# Designing an antibody Fv against a Eubacteriales transcriptional repressor

The target is a transcriptional repressor from Eubacteriales.

Target sequence: MRNIMEKNNIRITNQRRKILEILIENIDTHMSVEDIYNTAKTKNYMIAIPTIYRTMDILAAIGAVTRHDFGEGAAKYEIFIKEKENHCHLVCKNCRKIIEVYGLLPDNLGKRVYEKKGFQSEDCSLKIYGYCKECLSKMKNKQ

Starting heavy (HC) and light (LC) chains, each numbered sequentially: VH: EVQLVESGGGLMRPGGSLKLSCAASGFTFSSYDMSWVRQTPEKRLEWVAYIYNDGSESYYADTEKGRFTISRDNAKNTLYLQLSSLKIEDTAMYYCVRITPDGDSMEYWGQGTSVTVSS VL: DIKMTQSPSSMYASLGERVTFTCKASQDVLNEVSWFQQRPGKSPKTLIYRATSLMDGVPSRFSGSGSGQDYSLTISSLEYEDMGVYFCLQDLKVPRTFGGGTKLELK

The two are predicted to dock like this:
Amino acid sequence: MRNIMEKNNIRITNQRRKILEILIENIDTHMSVEDIYNTAKTKNYMIAIPTIYRTMDILAAIGAVTRHDFGEGAAKYEIFIKEKENHCHLVCKNCRKIIEVYGLLPDNLGKRVYEKKGFQSEDCSLKIYGYCKECLSKMKNKQ
Amino acid sequence: EVQLVESGGGLMRPGGSLKLSCAASGFTFSSYDMSWVRQTPEKRLEWVAYIYNDGSESYYADTEKGRFTISRDNAKNTLYLQLSSLKIEDTAMYYCVRITPDGDSMEYWGQGTSVTVSS
Amino acid sequence: DIKMTQSPSSMYASLGERVTFTCKASQDVLNEVSWFQQRPGKSPKTLIYRATSLMDGVPSRFSGSGSGQDYSLTISSLEYEDMGVYFCLQDLKVPRTFGGGTKLELK
């Protein structure tokens, strides 16, 4: 996270540093502004909700976070990690859990798209809807 | 009632060193990030350095190239700027600045202390 | 470094006039712009932050606007105490950089 901010030379205020800390500690999850606010409270960080919104807007504008809308109210954010580009989101239709999976997309997908359509791809995101392992277990046990 | 009083400026030769101080009163000093901003004889404003309320991290303008050190002593309610390897272009009025709690603004400026570097 | 350009370097206006200062950034600064007033012989005073937000104690005749690379400070009706130099600053990236200032003088 710090390297991404240093690459963009963004001014890191004390409150922005605290928000970044929370995002890094939860790097494998998607967080709403409310999630960030509640996590900050558990750490005795006194960060106003408007400050969190403004910080997330700045981070999204510079590409340090990705904003996602999974169809259920407030947007959720994840830190952009270059090593995790072209990853998949598995969305459980029962519990609404979001599972990140890497390595499902072929390495040559962009090449094949260009060869087939002459389209220059820059980014790829895939969402797969279904049922997580836990929900599947509950469905089997009800039978 | 907020007061920021800078001191320690003076006339220096190139290559010299100088330590500026800023005495803070009328507020809880340890709750605020602080900064130094300078104004050249041509009246240009230049940001110099920034320090967190607890002193844990500091940031500098690239033009000083490691010649300046910002520090604070929260027990003495004092902000410092150590100037080293002074150059003629370091001639300026140096202002102590209090930053708003959310980190967004330079909300209060001191009266400044003058540094003149000439050969 | 982000360059903040203020022009003209000076302007003249009469009491009661509407006065507008402009500031252009060399890249999008995401409304992270502050405006300062410096009266003769005095320290700078912050007027506006985040492009449009008025600092406490600043008269309502002052307002800020703009987005992207283009920002403005407006005095709706000029008063004698408004004479001085007005600076903009970008607060988005390190180093934080000031414009060169615009001096306001009475006709």

Every structure and binding effect here, however plausible, is computed rather than measured.

1. The first variant makes two mutations, HC Asp33 to Ile and HC Tyr52 to Asn. Asp33 hydrogen-bonds to the target's Asn14, while Tyr52 bonds to the target's Ile12 backbone and lies against its Thr13, Asn14 and Arg17. Here's my read on the pair: probably a large loss in predicted affinity. The model cannot place this variant reliably. Losing a polar partner and a broad ring together may be too much, and the starting design remains the current lead.

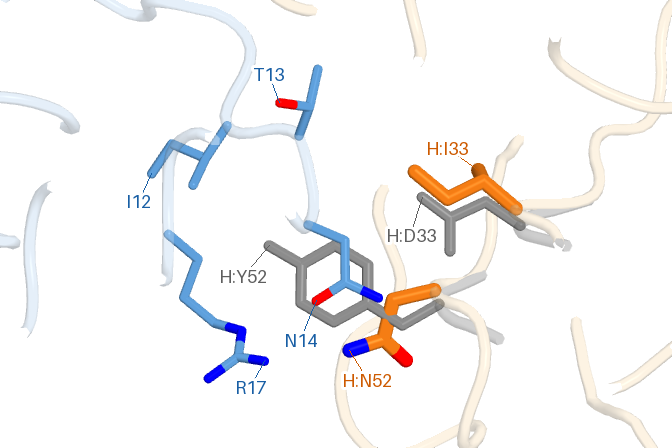
HC Tyr52 to Asn and HC Asp33 to Ile, overlaid on the earlier pose near target Ile12, Thr13, Asn14 and Arg17, with old side chains gray, new ones orange and target residues blue. In every panel, a dashed line is a polar contact in that particular model; a bond that most other predictions lack is treated as absent in the text.

2. Next come HC Glu57 to Met, LC Glu32 to Asp, LC Arg50 to Tyr and LC Arg96 to Trp. Glu57 forms a salt bridge with target Arg2, and Glu32 does so with target Arg11 and Arg16. The binder's Arg50 and Arg96 sit against target Arg54 and Arg11, respectively. When these enter the current lead, predicted binding declines sharply. Again no trustworthy pose emerges, so I can only guess at weakened charge pairing or crowding by the new rings.

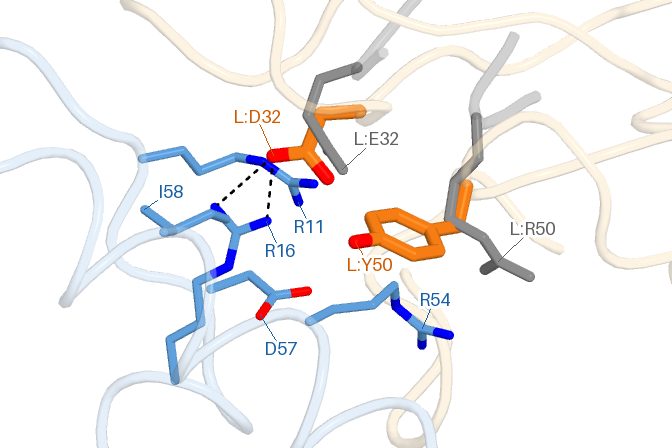
LC Glu32 to Asp and LC Arg50 to Tyr, with target Arg11, Arg16, Arg54, Asp57 and Ile58.

3. LC Arg96 to Gln changes just the CDR-L3 residue that presses its positive charge against target Arg11. With this mutation, the modelled association with the target seems to improve. Gln keeps the contact without the charge, which probably relieves repulsion. Arg11 also gains a hydrogen bond from the HC Asp104 backbone, though it loses its salt bridge to LC Glu32. This variant becomes the current lead.

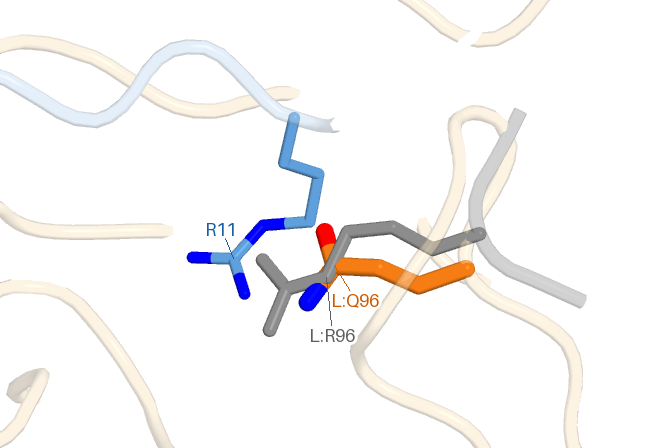
LC Arg96 to Gln beside target Arg11.

4. This variant combines HC Ile99 to Leu, at a position with no lasting target contact, and LC Gln96 to Arg, beside target Arg11. My read: probably a loss in computed affinity. Leu99 makes no lasting contact either, while Arg96 brings the like charges back together. Repulsion is the likelier cause, given the previous variant, and the current lead keeps Gln.

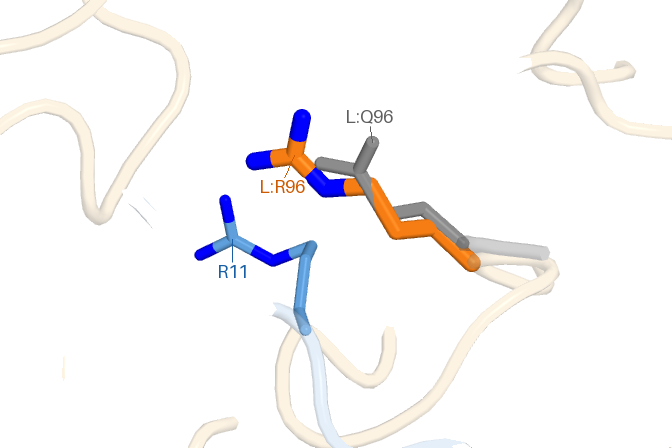
LC Gln96 to Arg beside target Arg11.

5. LC Arg50 to Glu reverses the charge of a CDR-L2 residue that has no consistent target contact in the current lead. Once it is introduced, predicted binding holds steady. Glu50 forms a salt bridge with target Arg54, and HC Asp33 bonds to target Asn14, but the HC Gly103 backbone lets go of target Arg11. These changes may cancel out, and the mutation is not kept.

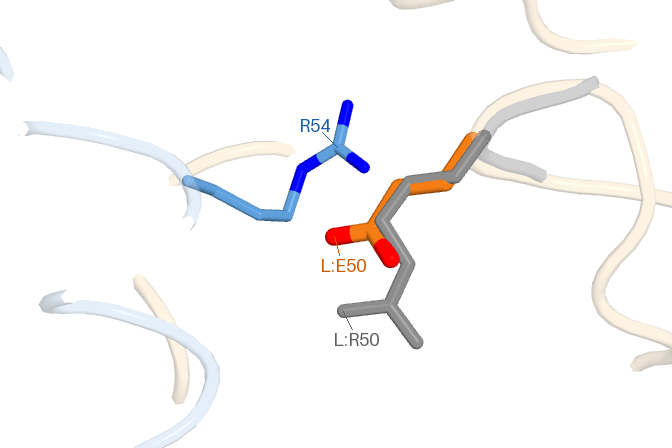
LC Arg50 to Glu beside target Arg54.

6. Now we have HC Asp33 to Glu, HC Asn53 to Asp, HC Asp104 to Glu and LC Lys93 to Tyr. Asp33 only grazes target Asn14, and Asn53 hydrogen-bonds to it. Asp104 engages target Arg11 and Arg16, while Lys93 runs along the target loop from Asn8 to Ile10. With this set, the modelled association seems to strengthen. Glu33 reaches the Asn14 backbone, Asp53 keeps its bond, Glu104 bridges to target Arg54 as well as Arg16, and Tyr93 rests on Ile10. HC Tyr50 also picks up target Arg11 and the Ile12 backbone. Longer acids and added negative charge plausibly suit this basic surface, but no mutation can claim the credit alone. All four pass into the current lead.

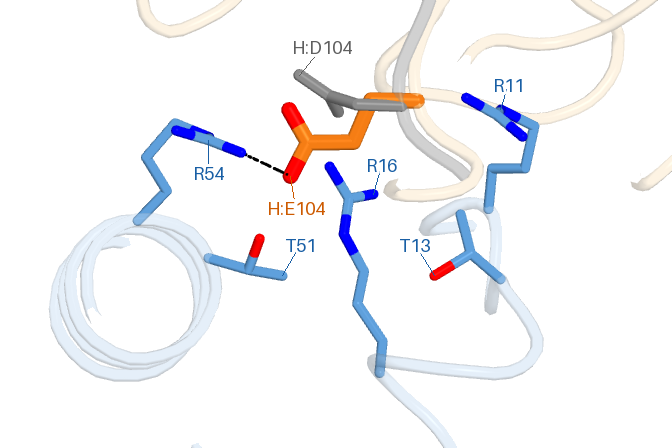
HC Asp104 to Glu, with target Arg11, Thr13, Arg16, Thr51 and Arg54.

7. The mutations here are HC Tyr52 to Trp, HC Glu104 to Asp, LC Glu32 to Ser and LC Ser53 to Thr. Tyr52 covers the target from Ile12 to Asn14, Glu104 pairs with target Arg16 and Arg54, Glu32 pairs with Arg16, and Ser53 has no regular partner. I read this as probably no real difference in predicted affinity. Trp52 extends to target Arg17, Ser32 trades its salt bridge for a hydrogen bond to Arg54, and Thr53 stays uninvolved. Asp104 keeps the same partners, so length there may matter little. The current lead is unchanged.

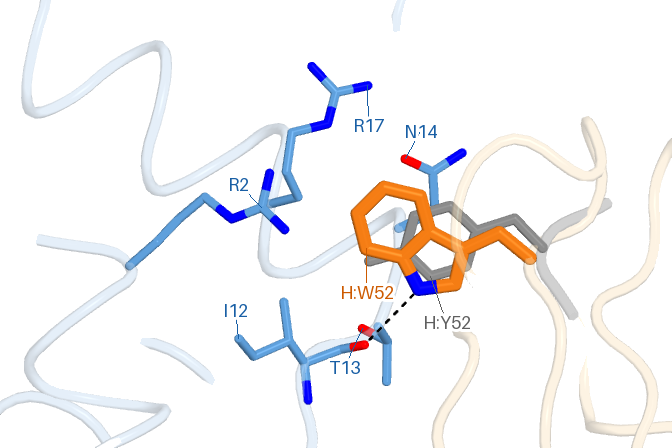
HC Tyr52 to Trp, with target Arg2, Ile12, Thr13, Asn14 and Arg17.

8. HC Tyr50 to Trp replaces a CDR-H2 ring that leans on target Arg11 and hydrogen-bonds to the target's Ile12 backbone. When it goes into the current lead, computed binding stays about level. Trp still meets Arg11 but lacks the hydrogen bond, suggesting that this bond is dispensable. Tyr stays.

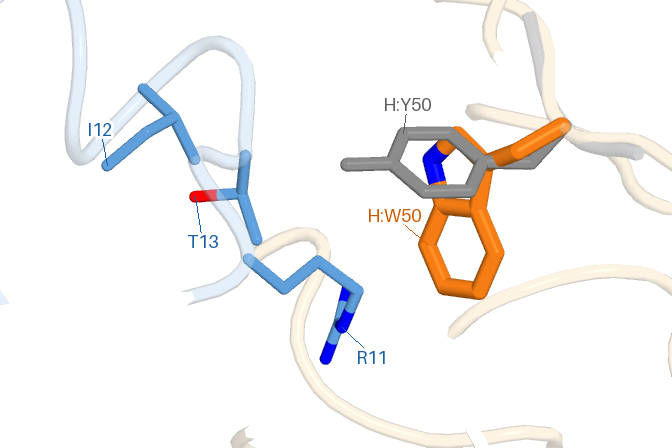
HC Tyr50 to Trp, with target Arg11, Ile12 and Thr13.

9. This variant carries HC Asp53 to Glu, HC Asp54 to Phe, HC Gly103 to Leu and LC Glu32 to Lys. Asp53 bonds to target Asn14, which Asp54 only brushes. The Gly103 backbone bonds to target Arg11, and Glu32 pairs with target Arg16. With these mutations, the modelled association seems to deteriorate badly. Glu53 keeps its bond, but Phe54 and Leu103 find no stable contact, and HC Glu104 loses its salt bridge to target Arg54. Lys32 puts positive charge near Arg11 and Arg16. I suspect that repulsion and a disturbed CDR-H3, although neither is isolated, and nothing is kept.

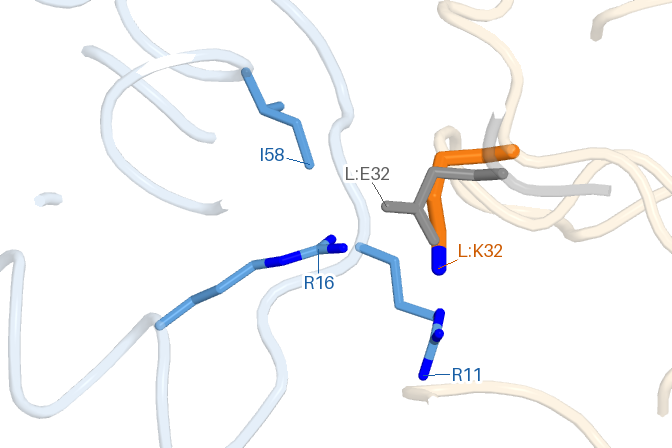
LC Glu32 to Lys, with target Arg11, Arg16 and Ile58.

10. HC Tyr52 to Trp, over target Ile12 to Asn14, is now paired with LC Tyr93 to Lys, next to target Ile10. My read on these two: probably no real change in predicted affinity. Trp52 again reaches target Arg17, and Lys93 recovers its contacts with target Asn8 and Asn9. That loop apparently accepts either a ring or a long flexible side chain. The current lead stands.

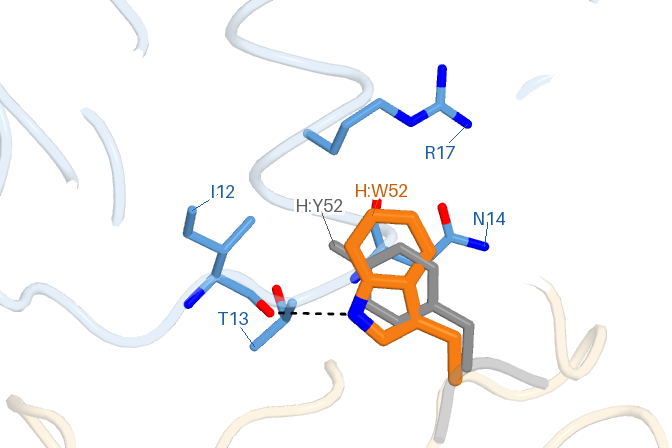
HC Tyr52 to Trp, with target Ile12, Thr13, Asn14 and Arg17.

11. HC Tyr52 to Trp is tested alone, replacing the ring that touches target Thr13 and Asn14 and bonds to the Ile12 backbone. When it is introduced, predicted binding holds. Trp keeps the bond and spreads onto Ile12 and target Arg17, but Tyr may already supply most of what this patch rewards. The mutation is not adopted here.

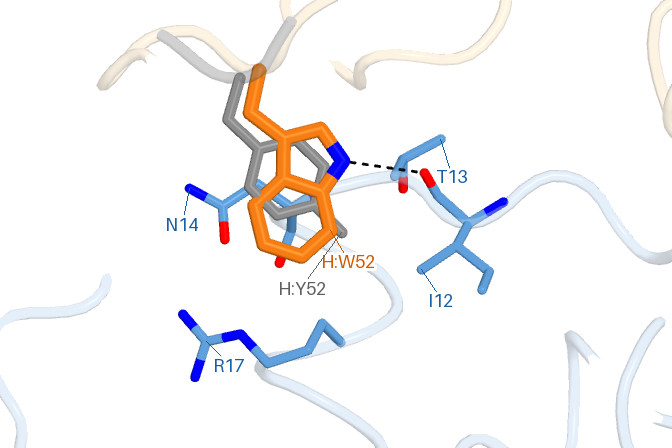
HC Tyr52 to Trp on its own, with target Ile12, Thr13, Asn14 and Arg17.

12. LC Val33 to Leu alters a CDR-L1 residue with no persistent target contact. With this mutation, the modelled association seems to stay the same. Leu makes none either, which likely explains the result, and the current lead keeps Val.

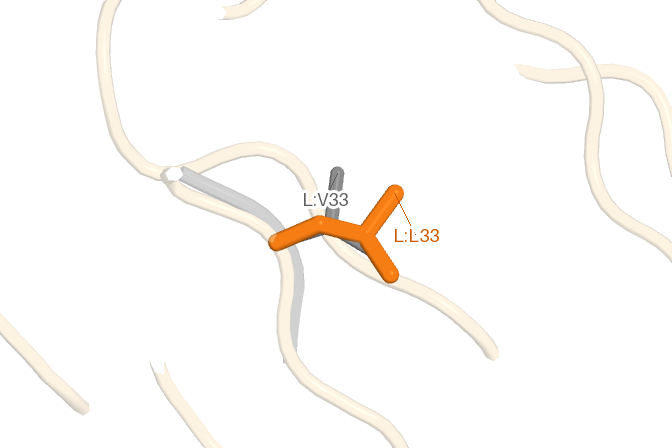
LC Val33 to Leu, with no target residue near enough to draw.

13. HC Tyr52 to Trp, again over target Ile12 to Asn14, is joined by HC Ile99 to Tyr, at a CDR-H3 position without a steady partner. Here's my read: probably a gain in predicted affinity. Trp52 makes its familiar wider contact, and Tyr99 just skims target Arg11. HC Tyr50 shifts its hydrogen bond from target Ile12 to Arg11, HC Glu57 pairs with target Arg2, and LC Glu32 releases target Arg16. Since Trp52 alone makes no clear difference, the gain points to Tyr99 or the combination, though so light a touch hardly explains it. Both join the current lead.

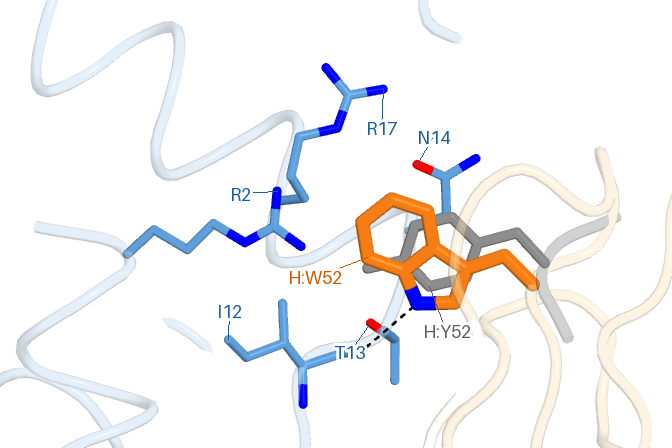
HC Tyr52 to Trp, shown with target Arg2, Ile12, Thr13, Asn14 and Arg17.

14. This variant makes HC Glu33 to His, HC Tyr50 to Glu, HC Trp52 to Ser and LC Tyr93 to Asn. On the target, Glu33 bonds to the Asn14 backbone, Tyr50 holds Arg11, Trp52 covers Ile12 to Asn14 plus Arg17, and Tyr93 touches Asn9 and Ile10. When these enter the current lead, predicted binding falls steeply. His33 keeps the backbone bond and Glu50 forms a salt bridge with Arg11, but Ser52 loses hold of the target and Asn93 retains only Asn9. Lost aromatic surface is a plausible cause, although the mutations cannot be separated. None is kept.

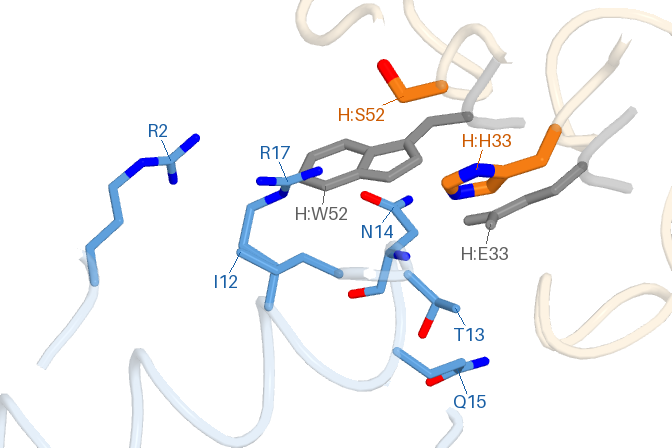
HC Trp52 to Ser and HC Glu33 to His, with target Arg2, Ile12, Thr13, Asn14, Gln15 and Arg17.

The best design overall is variant 13, with a confidently modelled interface and far better predicted binding than the start. It carries HC Glu33, Trp52, Asp53, Tyr99 and Glu104, plus LC Tyr93 and Gln96.

Final sequences: VH: EVQLVESGGGLMRPGGSLKLSCAASGFTFSSYEMSWVRQTPEKRLEWVAYIWDDGSESYYADTEKGRFTISRDNAKNTLYLQLSSLKIEDTAMYYCVRYTPDGESMEYWGQGTSVTVSS VL: DIKMTQSPSSMYASLGERVTFTCKASQDVLNEVSWFQQRPGKSPKTLIYRATSLMDGVPSRFSGSGSGQDYSLTISSLEYEDMGVYFCLQDLYVPQTFGGGTKLELK

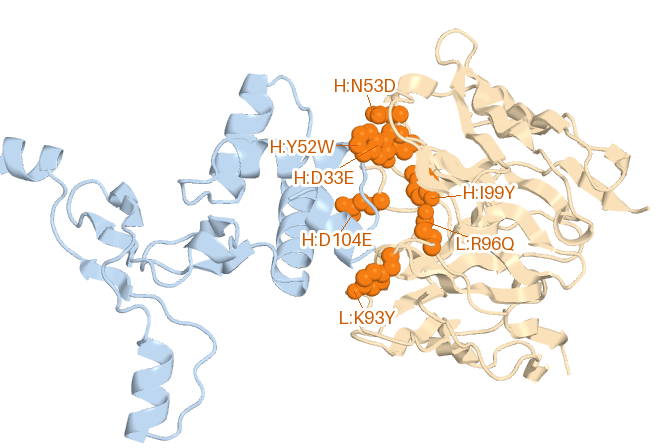
The whole final complex, with the target pale blue, the binder pale orange and side chains that differ from the start as orange spheres.

So what does this target want? The predictions favor a binder that wraps the target loop from Asn9 to Thr13, especially Arg11, with backbone hydrogen bonds from HC 103 and 104 and LC 91, 92 and 94. Beside Arg11, they prefer neutral Gln to Arg at LC 96 and accept Tyr or Trp at HC 50. They also favor an aromatic at HC 52, with Trp paying off only alongside Tyr at HC 99.

Around that core, the best model uses acids at HC 33 and 53 for target Asn14, at HC 57 for target Arg2, and at HC 102 and 104 for target Arg54, with 104 also reaching Arg16. Leucines at LC 30 and 92 cover the target's hydrophobic Ile58. The predictions argue against positive charge near Arg11 and Arg16. More tentatively, since these came only in combinations, they disfavor a small residue at HC 52 or a bulky one at HC 103.